The target is a pineapple (Ananas comosus) protein annotated as inhibitor of trypsin and Hageman factor-like, possibly a single domain of it. The site is made almost entirely of loops, rich in aromatic residues and prolines.

Target sequence: MSQCDKHDPSYHCPGKSYWPELVGAKPLDAKAVILSENPHVDNVVIAVYPAIAPPDFCCNRVYVWIDRPDGTVKFPPMID

Starting binder, a nanobody: QVQLQESGGGLVQPGGSLRLSCTASESILRLIEVGWYRQISGKERELVARIFIELGMTDYSDSVKGRFTITRDNTKNTVYLQMNSLKRGDTAVYYCNAKAREGGYLTSIWGQGTQVTVSS

Predicted structure:
């Protein structure tokens, strides 16, 4: 089970948490931006949409959903 | 702190329709994302559909694509889940979730849930 909280409504995440400007970016470029802009994020997961993601919520994790294996960022990355 | 109130659940026959509502205590224009999740008995809570408020983009699980539609009404601070062609496998407690920036922090906020039962 993830170290992240699945159901706690008081769970708070510091730092930048939402990157709408990265929609359409190359996934490795998006990962680099995310890691540089929030030092609390250390787990950037690049995954082809649709994929199964855990139901939890983690302040250190950002999913970068891409539209196909060699594609671009499909949804705004955010702490999730 | 933003609060969410779900409504619209109930008992419906297979093939039927329901519309769920999630009303926020503050303007939804201040939220990042609003989504519907469901918990089928004996399983983990799973994403059903979500809408990114700023961009208007929507995302659906494969199991509901073509049958469910997420929409919003900014003037009523409400996000809707229109559920058509319901199947017995859609029986679950449906929860509204929002992601918001509050006090310089990202928070995840849940409603209390509304039961949807699909049975003949």
């Amino acid at each position: 089970m993830s170290q992240c909280d699945k159901h706690d409504p008081s769970y708070h995440c510091p730092g930048k948490s939402y990157w709408p400007e990265l929609v359409g970016a190359k996934p490795l470029d998006a990962k680099a931006v995310i890691l540089s802009e929030n030092p609390h994020v250390d787990n950037v997961v690049i995954a082809v949409y649709p994929a199964i993601a855990p139901p939890d919520f983690c302040c250190n994790r950002v999913y970068v959903w891409i539209d196909r294996p060699d594609g671009t960022v499909k949804f705004p990355p955010m702490i999730d | 702190q933003v609060q969410l109130q779900e409504s619209g659940g109930g008992l419906v026959q297979p093939g039927g329709s329901l519309r769920l509502s999630c009303t926020a205590s503050e303007s939804i224009l201040r939220l990042i994302e609003v989504g519907w999740y469901r918990q089928i008995s004996g399983k983990e809570r799973e994403l059903v559909a979500r809408i990114f408020i700023e961009l208007g983009m929507t995302d659906y699980s494969d199991s509901v694509k073509g049958r469910f539609t997420i929409t919003r009404d900014n003037t009523k601070n409400t996000v809707y889940l229109q559920m058509n062609s319901l199947k017995r496998g859609d029986t679950a407690v449906y929860y509204c979730n929002a992601k918001a920036r509050e006090g310089g922090y990202l928070t995840s906020i849940w409603g209390q849930g509304t039961q949807v039962t699909v049975s003949s």

Numbering is sequential along each chain, with no antibody scheme applied. All structures and outcomes here are a computational model's reading of the interface, and none is a laboratory measurement.

At the start, the binder's CDR1 lies against target Tyr18 and Met78, while CDR2 covers Tyr49, Phe75 and Pro76. CDR3 follows the target loop from His12 to Ser17 and also reaches Phe57, Met78 and Ile79. Each step is made on, and compared with, the working design, meaning the best variant so far.

Step 1 is R50I in CDR2, where the binder's Arg50 only grazes target Trp65, Phe75 and Asp80. Predicted affinity decreases, and arginine stays. The variant cannot be placed reliably, so its contacts are unknown. A positive charge near Asp80 may matter even without firm contact.

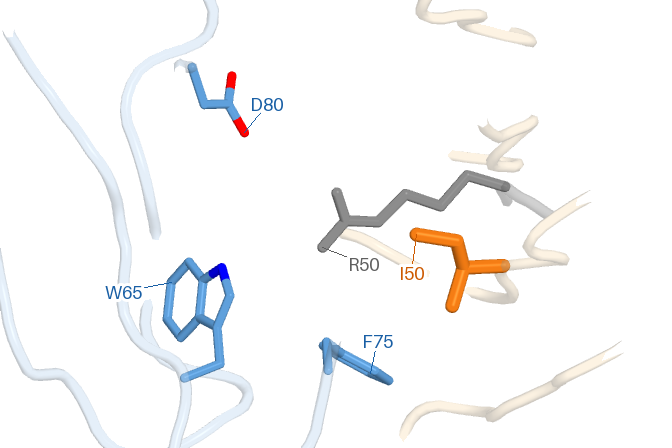
R50I beside target Trp65, Phe75 and Asp80, with the old side chain gray, the new one orange and target residues blue. Here and below, any dashes link polar atoms that lie close in one sampled model; the text counts only contacts that most of the models share.

Step 2, Y105K, replaces a CDR3 tyrosine resting on target His12, Cys13 and Pro14. It is predicted to be very harmful and is dropped. No dependable binding geometry emerges. Possibly this largely uncharged patch tolerates lysine's charge poorly, which would be a separate problem from losing the ring.

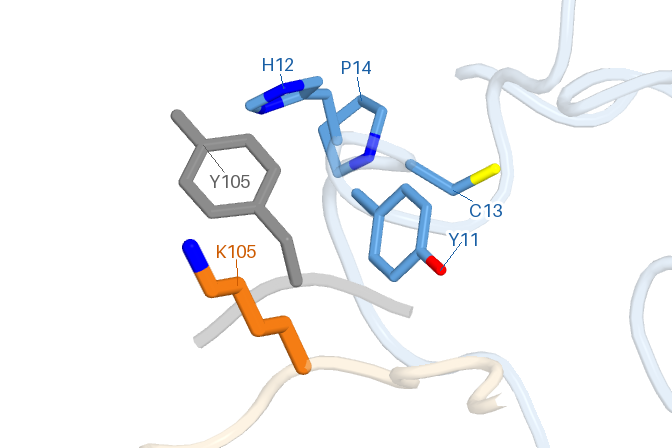
Y105K with target Tyr11, His12, Cys13 and Pro14.

Step 3 makes E54W in CDR2, at a glutamate in marginal contact with target Tyr18 and Pro20. The variant comes out far behind in the prediction. Its placement is uncertain, but a bulky indole may be a poor fit where a flexible polar group sat.

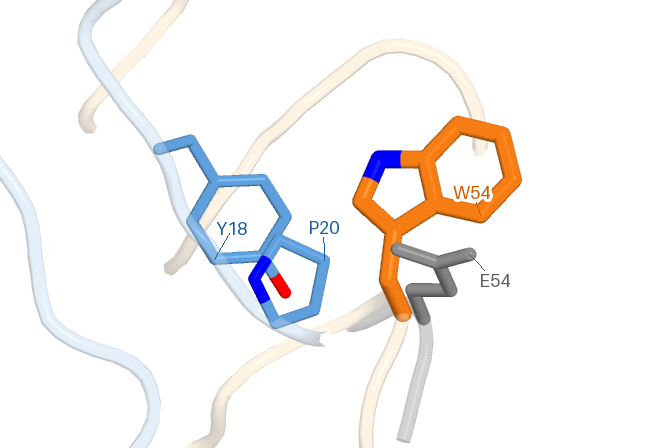
E54W, laid onto the working design's pose, near target Tyr18 and Pro20.

In step 4, D59E lengthens a CDR2 aspartate that hydrogen-bonds to target Tyr49 and lies against both that ring and Phe75. The replacement is predicted to be harmful, and the model settles on no trustworthy arrangement. Since the charge is unchanged, the extra methylene probably puts the carboxylate in a less favorable spot.

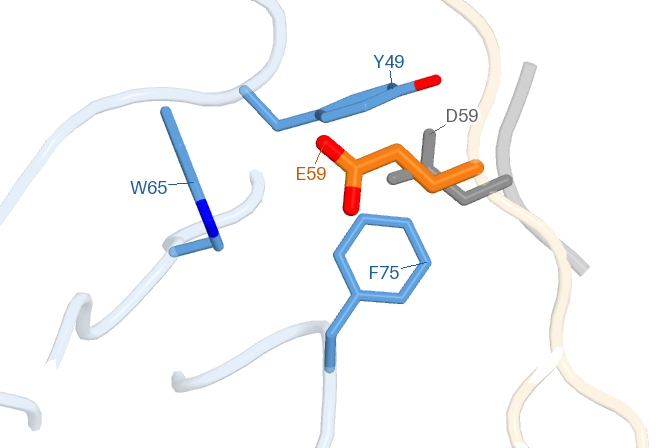
D59E among target Tyr49, Trp65 and Phe75.

Step 5, D59W, replaces the same aspartate beside target Tyr49 and Phe75. Predicted affinity increases greatly, and this becomes the working design. Trp59 gives up the hydrogen bond but contacts target Tyr49, Trp65 and Phe75. Elsewhere, binder Arg50 gains a salt bridge to target Asp80, and binder Arg45 and Glu54 gain hydrogen bonds to target His7 and Tyr18, respectively. An indole likely suits this aromatic cluster better than a carboxylate, which is costly to strip of water, and may help seat the whole binder.

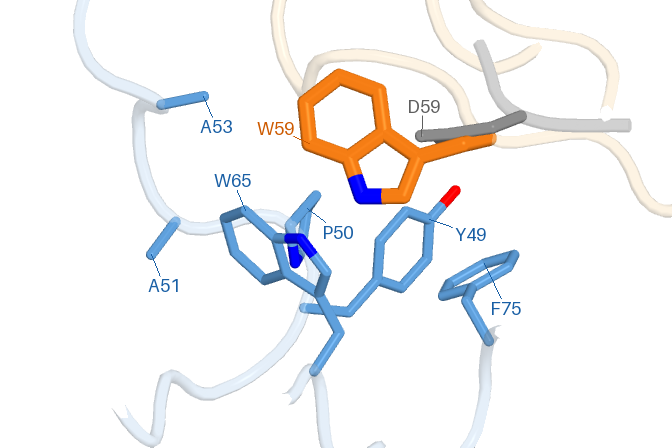
D59W with target Tyr49, Ala53, Trp65 and Phe75.

Step 6 combines R50P and K99P. The binder's Arg50 pairs with target Asp80, and its Lys99, in CDR3, lies along Phe57 and Met78. The pair falls far behind in the prediction and yields no reliable complex. Prolines remove both charges and may distort the backbone, though the blame cannot be divided between them.

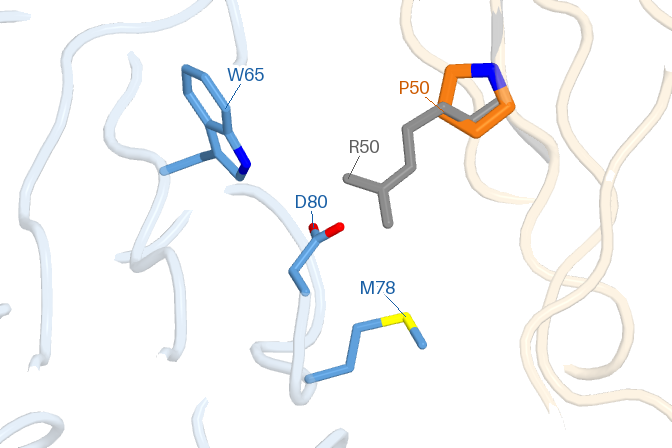
R50P, superposed on the working design's pose, with target Trp65, Met78 and Asp80.

Step 7 is I32F, at a CDR1 isoleucine touching target Tyr18 and Met78. Predicted affinity decreases sharply, so isoleucine remains. Phe32 keeps Tyr18 but loses Met78, and the hydrogen bonds from binder Arg45 and Glu54 disappear. The larger, flat ring seems to fit less well than a compact branched chain and may nudge the binder out of position.

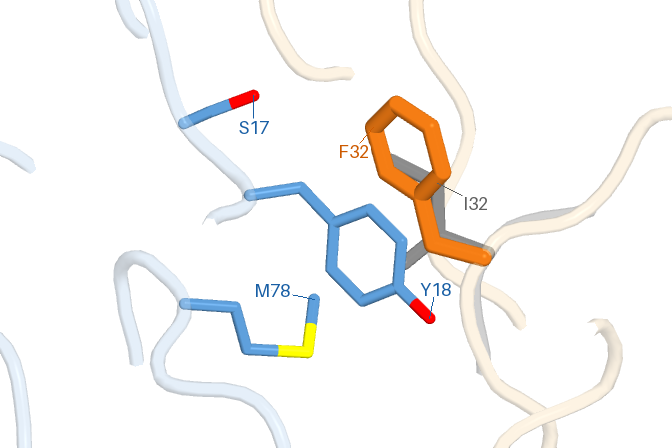
I32F next to target Ser17, Tyr18 and Met78.

Step 8, R50G, removes the binder side chain that bridges to target Asp80. This is predicted to be very harmful. Gly50 makes no consistent contact with the target. Binder Leu106 picks up target Met78, but binder Glu54 loses its bond to Tyr18 and Trp59 parts from Trp65. The arginine thus appears to support neighboring contacts as well as its own.

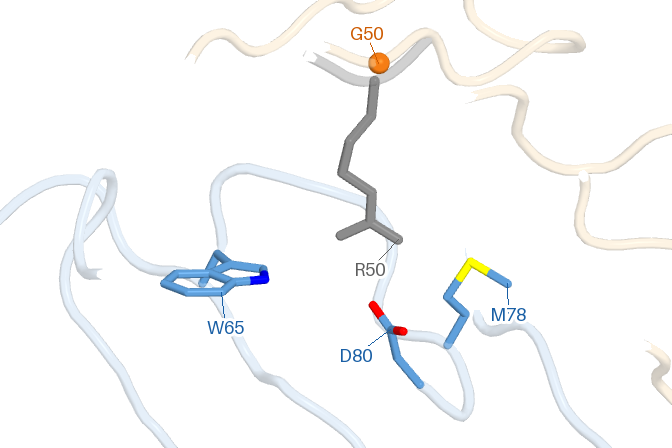
R50G facing target Trp65, Met78 and Asp80.

Step 9 brings E102R and T107Y together in CDR3. Glu102 has no lasting contact with the target, while Thr107 touches target His12. The variant comes out ahead in the prediction, and both replacements enter the working design. Arg102 likewise finds no steady partner, and Tyr107 still meets His12. A ring may cover the histidine better, or the charge reversal may act at a distance, but the contacts do not say which matters.

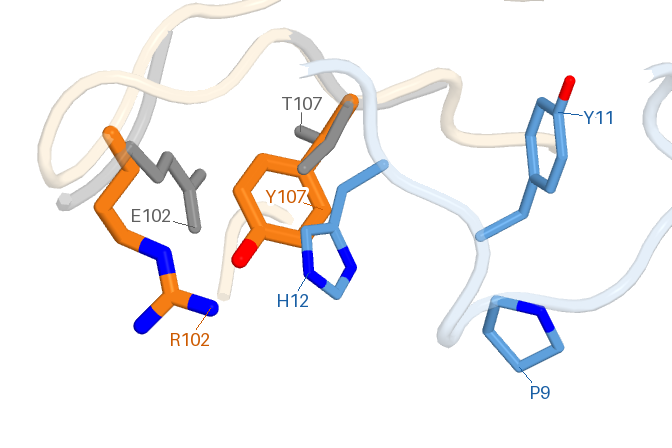
T107Y and E102R with target Pro9, Tyr11 and His12.

Step 10 pairs R50W with W59Y, altering the binder's salt bridge to target Asp80 and its contact with Tyr49, Trp65 and Phe75. Predicted affinity decreases steeply, and the variant has no credible docking. Losing arginine could be enough to explain this, so tyrosine at position 59 cannot be judged separately.

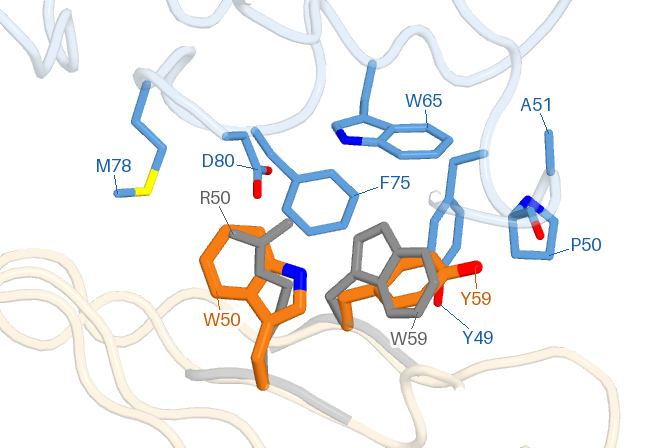
W59Y and R50W, overlaid on the working design's pose, with target Tyr49, Trp65, Phe75 and Asp80.

Step 11 makes I32Y and R50Q, where binder Ile32 meets target Tyr18 and Met78 and binder Arg50 pairs with Asp80. The combination is predicted to be strongly harmful, leaving the binding mode unresolved. Either change could contribute, since tyrosine resembles the phenylalanine of step 7 and glutamine is polar but cannot form a salt bridge.

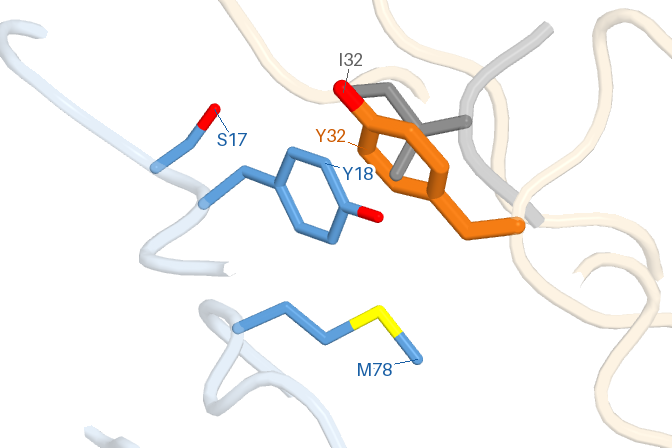
I32Y alongside target Ser17, Tyr18 and Met78.

Step 12 tries R50L alone, again at the binder's partner for target Asp80. It lands far behind in the prediction, with no well-defined complex. Together with the isoleucine and glycine results, this suggests that the position needs arginine's reach and charge, which hydrophobic bulk does not supply.

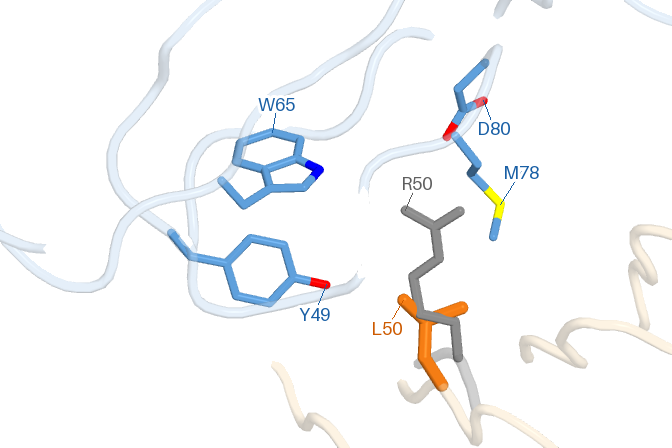
R50L amid target Tyr49, Trp65, Met78 and Asp80.

Step 13, Y105N, returns to the binder tyrosine on target His12, Cys13 and Pro14. The replacement is predicted to be harmless but brings no gain, so Tyr105 stays. Asn105 touches only His12. The ring's wider contact appears dispensable in this design, which hints that the trouble in step 2 comes from lysine itself.

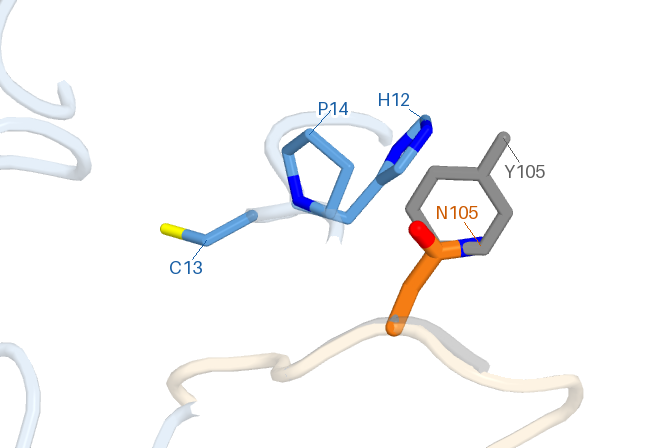
Y105N against target His12, Cys13 and Pro14.

Step 14 is E33A, shortening a CDR1 glutamate that lies against target Met78. It is predicted to be helpful and is carried forward. Ala33 still touches Met78, binder Arg50 now does too, and binder Met57 reaches target Val23. Removing a carboxylate from beside a nonpolar methionine plausibly lets the surfaces settle closer.

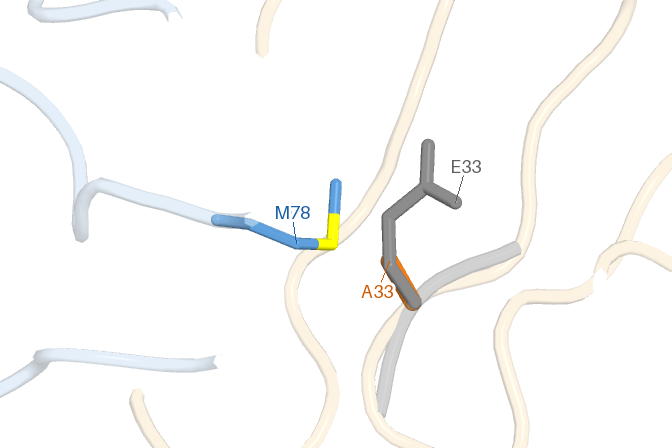
E33A beside target Met78.

Step 15, W59D, restores the starting aspartate in place of a tryptophan that now contacts target Tyr49, Ala53, Trp65 and Phe75. Predicted affinity decreases greatly, and tryptophan is kept. Asp59 regains the hydrogen bond to Tyr49 and still touches Phe75, but misses Ala53 and Trp65. Binder Ala33 and Arg50 also lose target Met78, and binder Leu47 loses Ala53. As in step 5, broad aromatic coverage seems worth more than the polar bond.

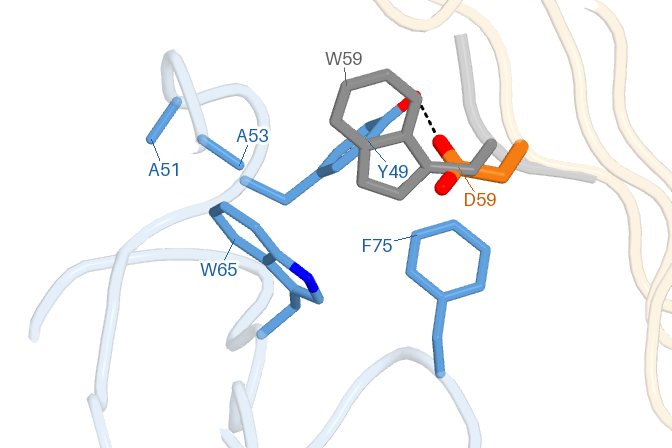
W59D with target Tyr49, Ala53, Trp65 and Phe75.

In step 16, Y107H changes the binder tyrosine that leans on target His12. The prediction comes out about level, and the working design is unchanged. His107 keeps the contact, so a smaller, more polar ring apparently serves as well.

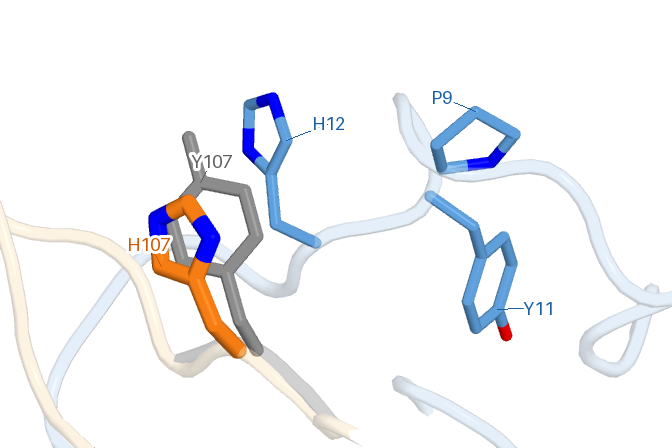
Y107H near target Pro9, Tyr11 and His12.

Step 17, Y107F, removes the hydroxyl from that same tyrosine at target His12. Predicted affinity is essentially unchanged, and Tyr107 remains. Phe107 also rests on His12, suggesting that the hydroxyl adds little.

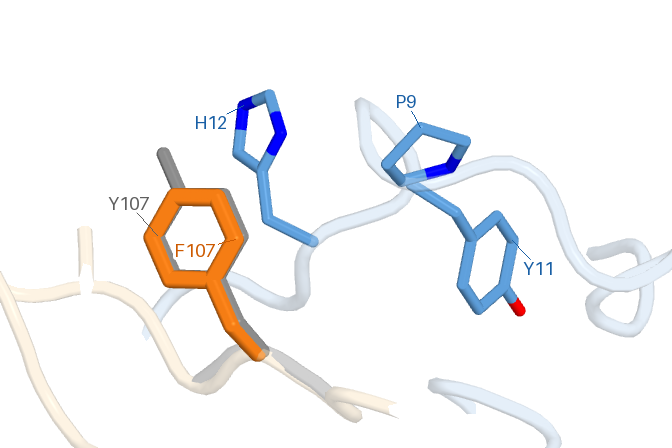
Y107F near target Pro9, Tyr11 and His12.

The best design overall carries E33A, D59W, E102R and T107Y. It comes out far ahead of the start in the prediction, and its interface is modelled with confidence.

Its sequence: QVQLQESGGGLVQPGGSLRLSCTASESILRLIAVGWYRQISGKERELVARIFIELGMTWYSDSVKGRFTITRDNTKNTVYLQMNSLKRGDTAVYYCNAKARRGGYLYSIWGQGTQVTVSS

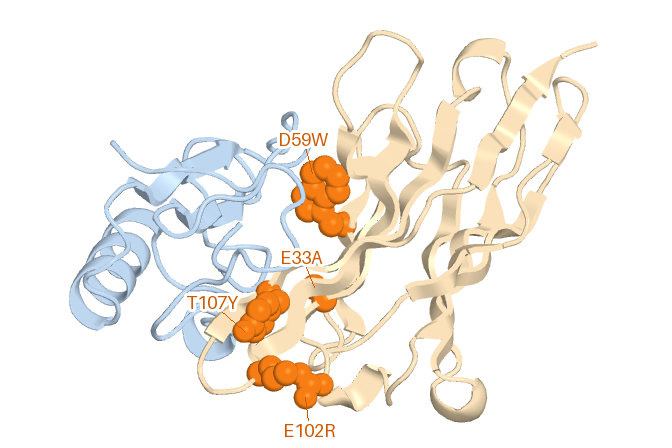
The whole final complex, with the target pale blue, the binder pale orange and side chains that differ from the start as orange spheres.

Against this target, the predictions favor a binder anchored by CDR2, with tryptophan at position 59 on target Tyr49, Ala53, Trp65 and Phe75, and arginine at 50 paired with target Asp80. Near target Tyr18 and Met78 they favor compact nonpolar side chains: isoleucine at binder position 32 and alanine at 33. Binder Glu54 supplies a hydrogen bond to Tyr18. Binder Phe52 and Met57 cover target Phe75 and Pro76, and binder Arg101 and Leu106 hydrogen-bond to the loop spanning Cys13 to Ser17, although no step tests these residues.

There is more latitude around target His12. Tyrosine, histidine and phenylalanine fare alike at binder position 107, as do tyrosine and asparagine at 105, and the gain from Tyr107 with Arg102 can be credited only to the pair. The predictions argue against replacing binder Arg50, and against an acid at 59, an aromatic ring at 32, tryptophan at 54 or lysine at 105.